Biochemist: The target is an HD/PDEase domain-containing protein from unclassified Candidatus Bathyarchaeota: METLTPLVETIKDSELRRMVQELLTDPPGGLPQPALPLGTCPAGAYQHHSYLGGLVQHTLSVHRIAMTLCDIVEELYGGEVDRDLVKAGAIIHDVMKTYCYEPNGGGGFQTSEYGGMVDHLTLLVAEMHRRGYPTGLIHVVAGHHGDVGPTKPKTLEALVVSVADQADSDLNGKLLRAAEYLLRRSGEQRPQIGSALDALRVVAAKSREGWPGVQRLTES

The starting minibinder is: GIEEVKELLEELPGLSQEIVDEIFSEIKEMYEELLKESDVDKLFILVNKYLRKAKFLLYGKLSGYDEDNIDEVLGKVNEIFDERFYDVYYNN

The predicted pose of the binder on its target:
Amino acid sequence: METLTPLVETIKDSELRRMVQELLTDPPGGLPQPALPLGTCPAGAYQHHSYLGGLVQHTLSVHRIAMTLCDIVEELYGGEVDRDLVKAGAIIHDVMKTYCYEPNGGGGFQTSEYGGMVDHLTLLVAEMHRRGYPTGLIHVVAGHHGDVGPTKPKTLEALVVSVADQADSDLNGKLLRAAEYLLRRSGEQRPQIGSALDALRVVAAKSREGWPGVQRLTES
Amino acid sequence: GIEEVKELLEELPGLSQEIVDEIFSEIKEMYEELLKESDVDKLFILVNKYLRKAKFLLYGKLSGYDEDNIDEVLGKVNEIFDERFYDVYYNN
Repeated sequence: METLTPLVETIKDSELRRMVQELLTDPPGGLPQPALPLGTCPAGAYQHHSYLGGLVQHTLSVHRIAMTLCDIVEELYGGEVDRDLVKAGAIIHDVMKTYCYEPNGGGGFQTSEYGGMVDHLTLLVAEMHRRGYPTGLIHVVAGHHGDVGPTKPKTLEALVVSVADQADSDLNGKLLRAAEYLLRRSGEQRPQIGSALDALRVVAAKSREGWPGVQRLTES
Repeated sequence: GIEEVKELLEELPGLSQEIVDEIFSEIKEMYEELLKESDVDKLFILVNKYLRKAKFLLYGKLSGYDEDNIDEVLGKVNEIFDERFYDVYYNN
């Protein structure tokens, strides 16, 4: 929550800013389980940002990439883009994952019972509709999974968020899988990558020192 | 290995064995093609192609299941396909 406040404050449209702030601070009640705290929630259990704090990190990354894409659209393509809508969509797009994961007992995460029955996107769209949020914002969220999601992005803003989401998910996912592979091949049966930085350190050690570098990290 | 993909598919409630076998057969064929390629640059391209193909296959065939159920299967595929690439890239 506190780490996302600076991003929310950059939204110029006061109604859009209020909607984003309310969604982050007043999540839906009456669900069968409490949300994970936003600051501890992963962005997934299986593919990317699957560590403590991964959700907020992913959100910050998607926002930054999306704003860079907006710069490209305006400065290099000569077009127009609604930056407030892009910011709002990027900030909230994964927020309902707080109901979808739980610790797995081995230092990682797994899908919660509720998350196995109602995916985060379905919950988010339903809640946004219930709150009367504008269709343009609902569409950014609904379309952010791109070609495999329930709705293809049909606006520039939805496309920007979808591309940013894919880029960060791919980068992080590949880093985690590479680091996990290296640690497993060095003798860790179930490697626990606790951050993007830890993954980067493993990959860098292999590149600079070869297998002895990776083995040194497993001894820590 | 690759058989874990089949096991995960078999755990999905209401999924017929015929559909499980169909999905697994396609993924296994992709993996077998990865095993035939030893050039790291060509393998990189092929792994990325097949990861995308597997993603569309799983989301298409399992469209009635929650995203996280699909992502568990896809995560195992990602691990196995990337492992083949890493075996060539880091060890050969």

Structural biologist: All the structures, and every verdict on whether binding gains, loses or holds, are computed rather than measured.

Biochemist: What does p.Leu74Lys + p.Tyr86Thr do in the binder's fourth helix?

Structural biologist: Predicted affinity falls sharply. In the starting design, Leu74 rests against target Gln47, while Tyr86 lies on target Arg177, Ala178 and Tyr181 and hydrogen-bonds to the backbone of Lys174 and Ala178. The mutant cannot be placed reliably, so its contacts are unknown. Lost hydrophobic packing is plausible, but neither change can be blamed alone.

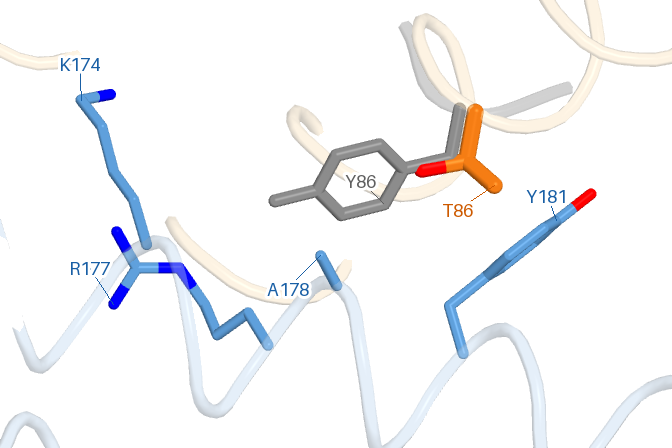
The p.Tyr86Thr change, overlaid on the starting pose, with the old side chain gray, the new one orange, and target Lys174, Arg177, Ala178 and Tyr181 blue. Dashes in these pictures mark polar contacts in a single prediction; the text goes by what most predictions agree on, which may be fewer bonds.

Biochemist: What about p.Glu67His, at the start of that helix?

Structural biologist: Predicted binding is essentially unchanged. Glu67 hydrogen-bonds to target His120 and His145 but sits near the like-charged Asp119. Histidine keeps the His145 bond and adds a backbone bond to Asp119, while the His120 bond and some neighboring contacts disappear. These effects may cancel, and the starting design remains the current lead.

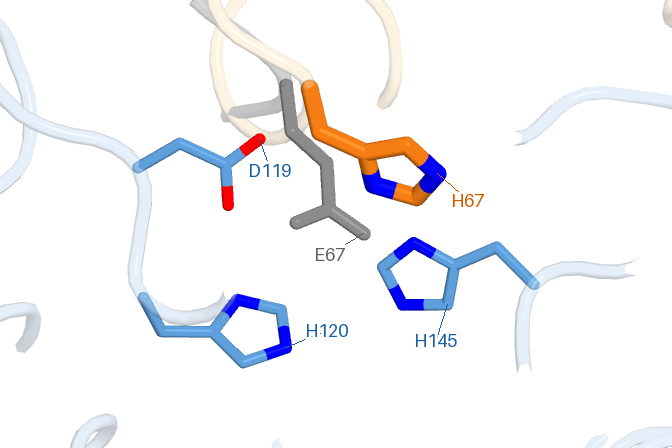
The p.Glu67His change beside target Asp119, His120 and His145.

Biochemist: And p.Glu83Asp, farther along the helix?

Structural biologist: Predicted affinity increases, making this the current lead. Both acids touch target Tyr181 and form a salt bridge with Arg184, but binder Glu79 now pairs with that arginine too. The shorter side chain may let the two carboxylates share it.

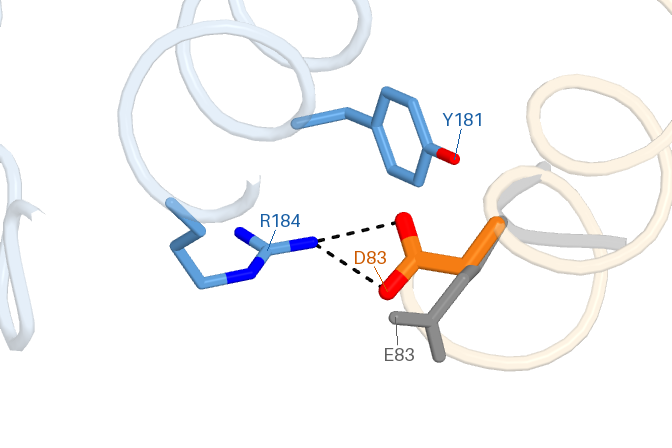
The p.Glu83Asp change with target Tyr181 and Arg184.

Biochemist: How does p.Glu72Lys + p.Tyr86Phe compare with that?

Structural biologist: It ranks higher, and both changes carry forward. Binder position 72, also in the fourth helix, touches target Tyr46 with either charge. Phe86 keeps the ring's contacts with target Arg177, Ala178 and Tyr181. Tyr86 already lacks its backbone hydrogen bonds in the preceding design, so its hydroxyl may be dispensable. Binder Tyr90 also gains a backbone bond to target Lys206, but the benefit cannot be assigned to either change.

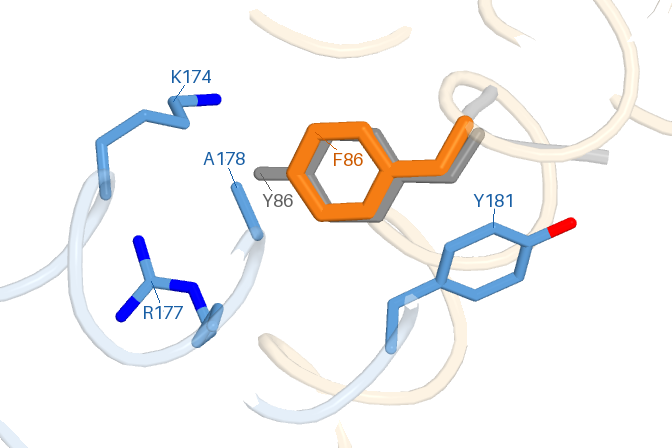
The p.Tyr86Phe change among target Lys174, Arg177, Ala178 and Tyr181.

Biochemist: What happens with p.Phe86Trp?

Structural biologist: Predicted binding is greatly reduced. Tryptophan still meets target Ala178 and Tyr181 but loses Arg177, and binder Asp71 no longer rests against target Gln47. The double ring probably fits this helical surface less well, so phenylalanine stays.

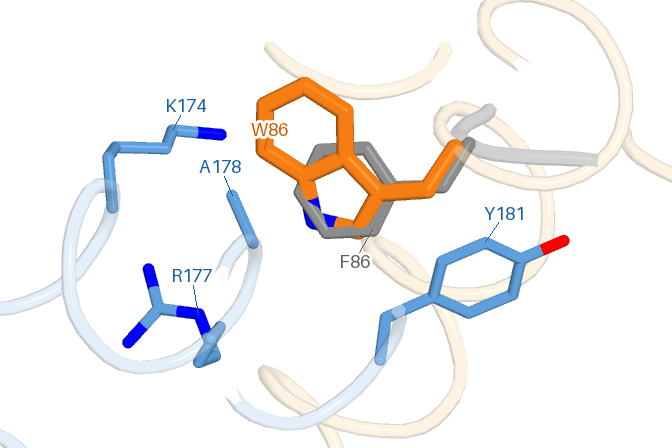
The p.Phe86Trp change with target Lys174, Arg177, Ala178 and Tyr181.

Biochemist: And p.Asp66Thr, in the loop before the binder's fourth helix?

Structural biologist: Predicted affinity rises, and Thr66 joins the current lead. Aspartate touches target Gly116, whereas threonine lies against Met117, Val118 and Asp119. Removing a negative charge near Asp119 and adding a methyl group may suit that partly hydrophobic patch. Binder Glu67 and Asn69 gain hydrogen bonds to target Asp119 and Gly116, respectively, although the binder's Glu79 salt bridge and Tyr90 backbone bond are lost.

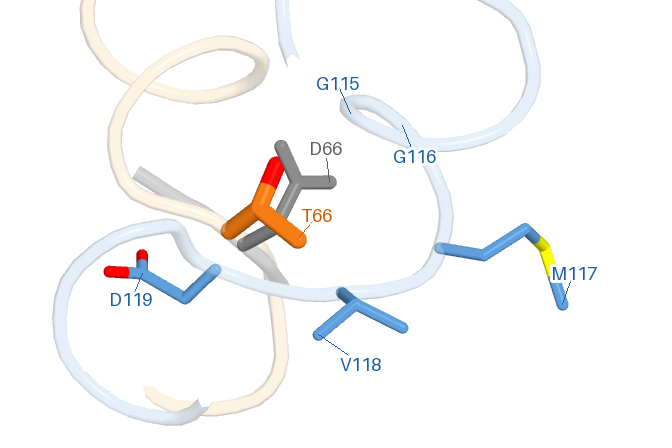
The p.Asp66Thr change alongside target Gly116, Met117, Val118 and Asp119.

Biochemist: What does p.Asn48Asp do in the third helix?

Structural biologist: The mutant ranks about level with the current lead and is not kept. Asn48 only grazes target Lys174, and aspartate finds no lasting partner despite its complementary charge. This position seems peripheral.

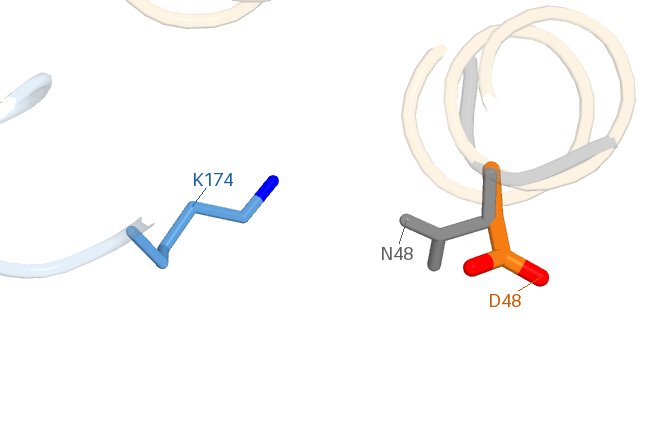
The p.Asn48Asp change shown with target Lys174.

Biochemist: Back in the fourth helix, how does p.Asp82Trp fare?

Structural biologist: Predicted affinity decreases steeply. Asp82 forms salt bridges with both Lys174 and Arg177 of the target. Tryptophan touches the same residues but cannot pair with their charges, which suggests that this site needs an acid more than extra surface.

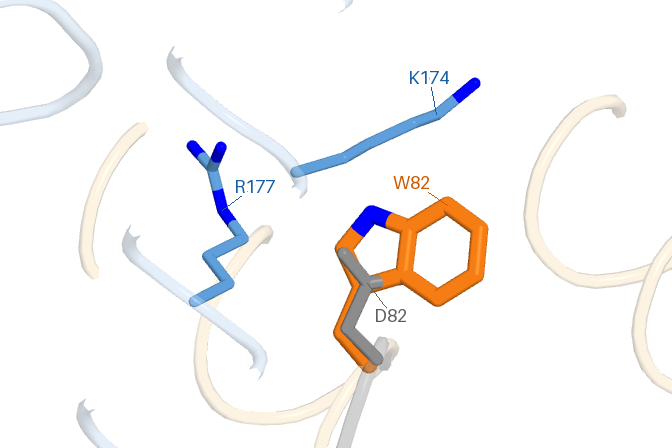
The p.Asp82Trp change beside target Lys174 and Arg177.

Biochemist: What about p.Asn78Leu, one turn earlier?

Structural biologist: Predicted binding holds roughly steady, so Asn78 stays. Asparagine hydrogen-bonds to target Gln47 and leans on Arg177, while leucine touches both without that bond. Nonpolar contact may make up the difference.

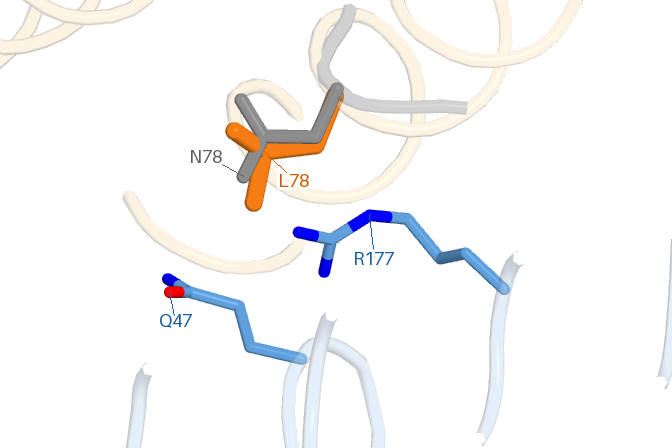
The p.Asn78Leu change with target Gln47 and Arg177.

Biochemist: And p.Lys72Gln?

Structural biologist: It ranks about the same and is not adopted. Glutamine sits against target Tyr46 as lysine does, so the positive charge seems unnecessary. Binder Asn69 loses its bond to the target's Gly116 backbone without evident cost.

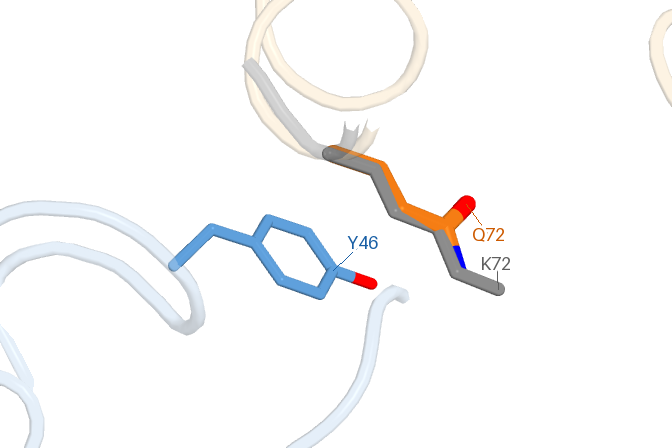
The p.Lys72Gln change next to target Tyr46.

Biochemist: How does p.Asp71Thr + p.Asp83Leu come out?

Structural biologist: It ranks far lower. Thr71 still touches target Gln47 but lacks aspartate's hydrogen bond, and Leu83 keeps target Tyr181 but forfeits the Arg184 salt bridge. Binder Asn69, Glu79 and Asp82 also lose contacts. The missing polar interactions are a likely cause, though the two changes cannot be separated.

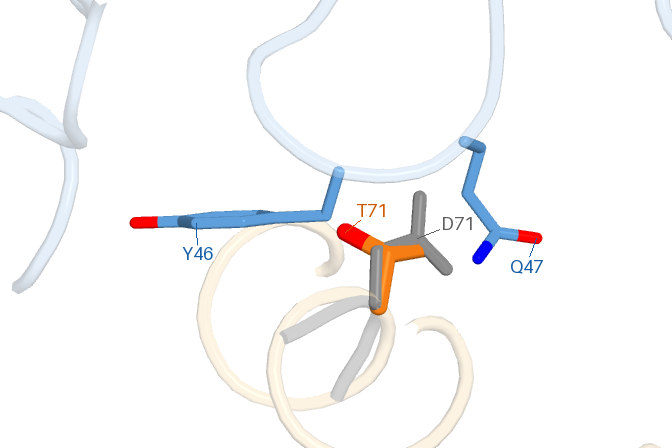
The p.Asp71Thr change near target Tyr46 and Gln47.

Biochemist: What is the effect of p.Asn78Ser?

Structural biologist: Predicted affinity hardly moves, and the current lead stands. Serine keeps the contact with target Arg177, but binder positions 78 and 71 both lose their hydrogen bonds to target Gln47. A regained salt bridge between binder Glu79 and target Arg184 may compensate.

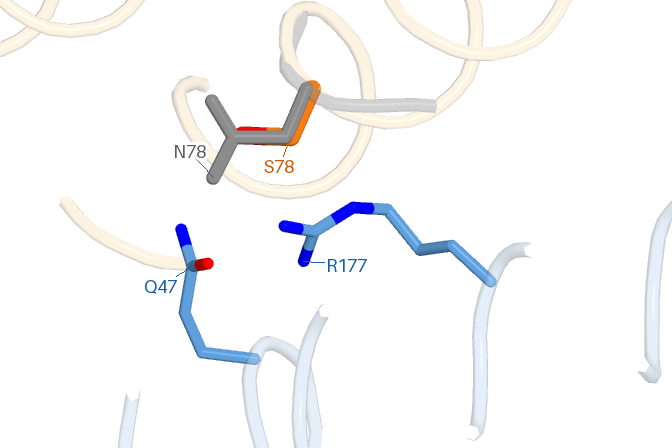
The p.Asn78Ser change beside target Gln47 and Arg177.

Biochemist: And p.Lys72Arg?

Structural biologist: Predicted binding is effectively unchanged, so lysine remains. Arginine preserves both the charge and the contact with target Tyr46, and its broader head group finds no additional partner.

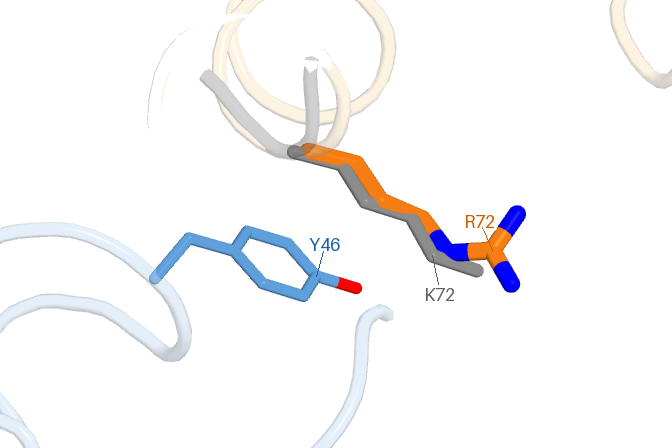
The p.Lys72Arg change with target Tyr46.

Biochemist: What does p.Asp68Tyr + p.Lys72Ile do?

Structural biologist: Predicted affinity falls. Asp68, early in the fourth helix, hydrogen-bonds to target Tyr101 and touches Thr111. Tyrosine spreads across target Cys100, Tyr101, Thr111 and Gly115 but loses that bond, while Ile72 still meets target Tyr46. Wider contact may not replace the hydrogen bond, or the branched isoleucine may suit the helix poorly. This pair cannot settle which.

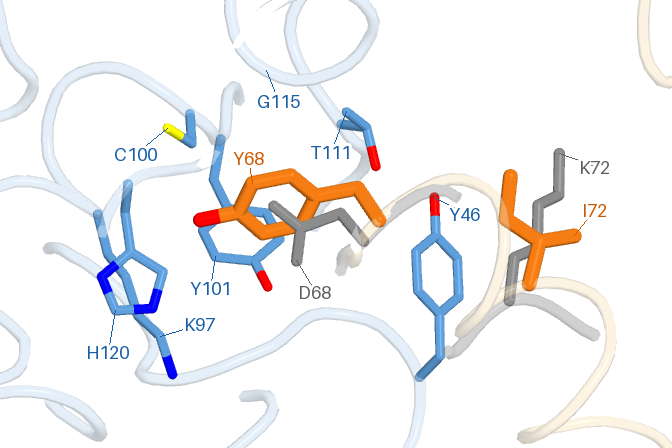
The p.Asp68Tyr + p.Lys72Ile changes with target residues including Tyr46, Cys100, Tyr101, Thr111 and Gly115.

Biochemist: How about p.Asn78Glu?

Structural biologist: Predicted affinity stays about level, and the change is not kept. Glutamate retains the hydrogen bond to target Gln47 and adds a salt bridge with Arg177. However, binder Asp71 loses its bond to Gln47 and binder Leu74 its contact there, perhaps offsetting the gain.

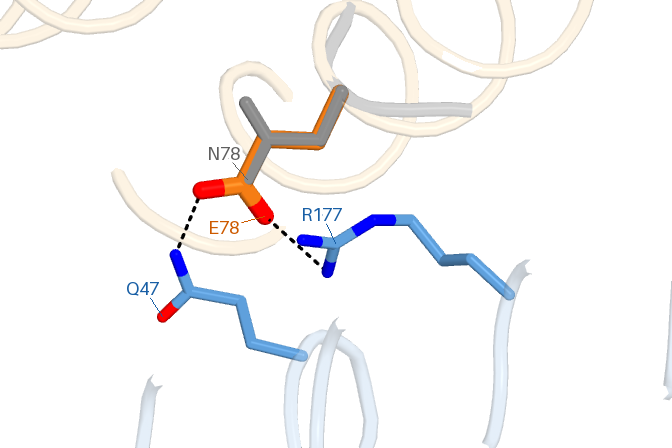
The p.Asn78Glu change alongside target Gln47 and Arg177.

Biochemist: What happens with p.Phe86Ser?

Structural biologist: Predicted binding is reduced. Phenylalanine spans target Arg177, Ala178 and Tyr181, whereas serine reaches only Tyr181. Together with the tryptophan result, this suggests a site sized for a single ring.

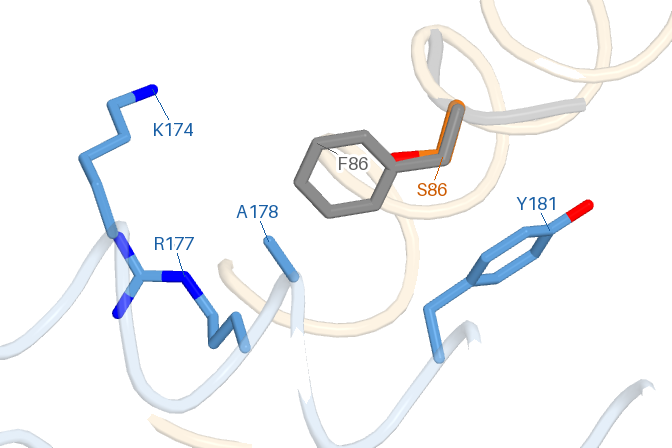
The p.Phe86Ser change among target Lys174, Arg177, Ala178 and Tyr181.

Biochemist: Which design ranks highest overall?

Structural biologist: The one carrying p.Asp66Thr + p.Glu72Lys + p.Glu83Asp + p.Tyr86Phe. It ranks far above the start, and its interface is predicted with confidence. Its sequence is: GIEEVKELLEELPGLSQEIVDEIFSEIKEMYEELLKESDVDKLFILVNKYLRKAKFLLYGKLSGYTEDNIDKVLGKVNEIFDDRFFDVYYNN

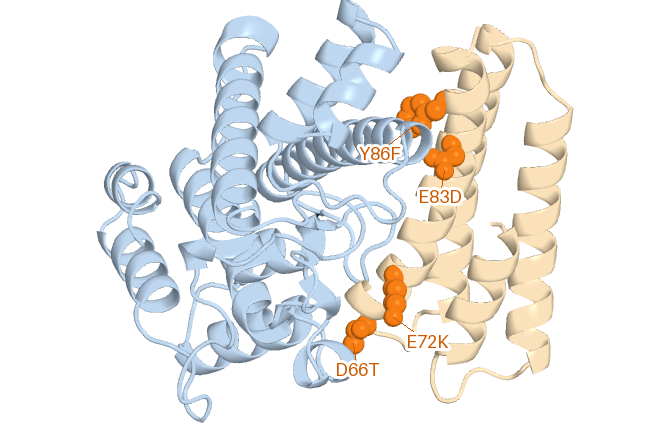
The whole final complex, with the target pale blue, the binder pale orange, and side chains that differ from the start as orange spheres.

Biochemist: So what does this target want from a binder?

Structural biologist: The predictions favor a fourth helix that presents acids beside an aromatic ring. Binder Asp82 pairs with target Lys174 and Arg177, the short acid Asp83 with target Arg184, and Phe86 covers target Arg177, Ala178 and Tyr181. In the preceding loop, they favor threonine over aspartate at binder position 66.

The hydrogen bonds from binder Asp68 to target Tyr101 and from binder Asp71 to target Gln47 may be worth keeping, though that evidence comes from paired changes, and the latter bond is sometimes lost without penalty. Binder Lys55, Phe56 and Tyr59 also meet target Val148, and binder Asp87, Tyr90 and Asn91 meet target Tyr181, but no mutant tests them.

There is more freedom at binder position 72, which accepts lysine, glutamine or arginine, and at 78, which accepts asparagine, leucine, serine or glutamate. The predictions argue against trading the acids at 82 and 83 for hydrophobic bulk, and against either a much larger or a much smaller side chain at 86.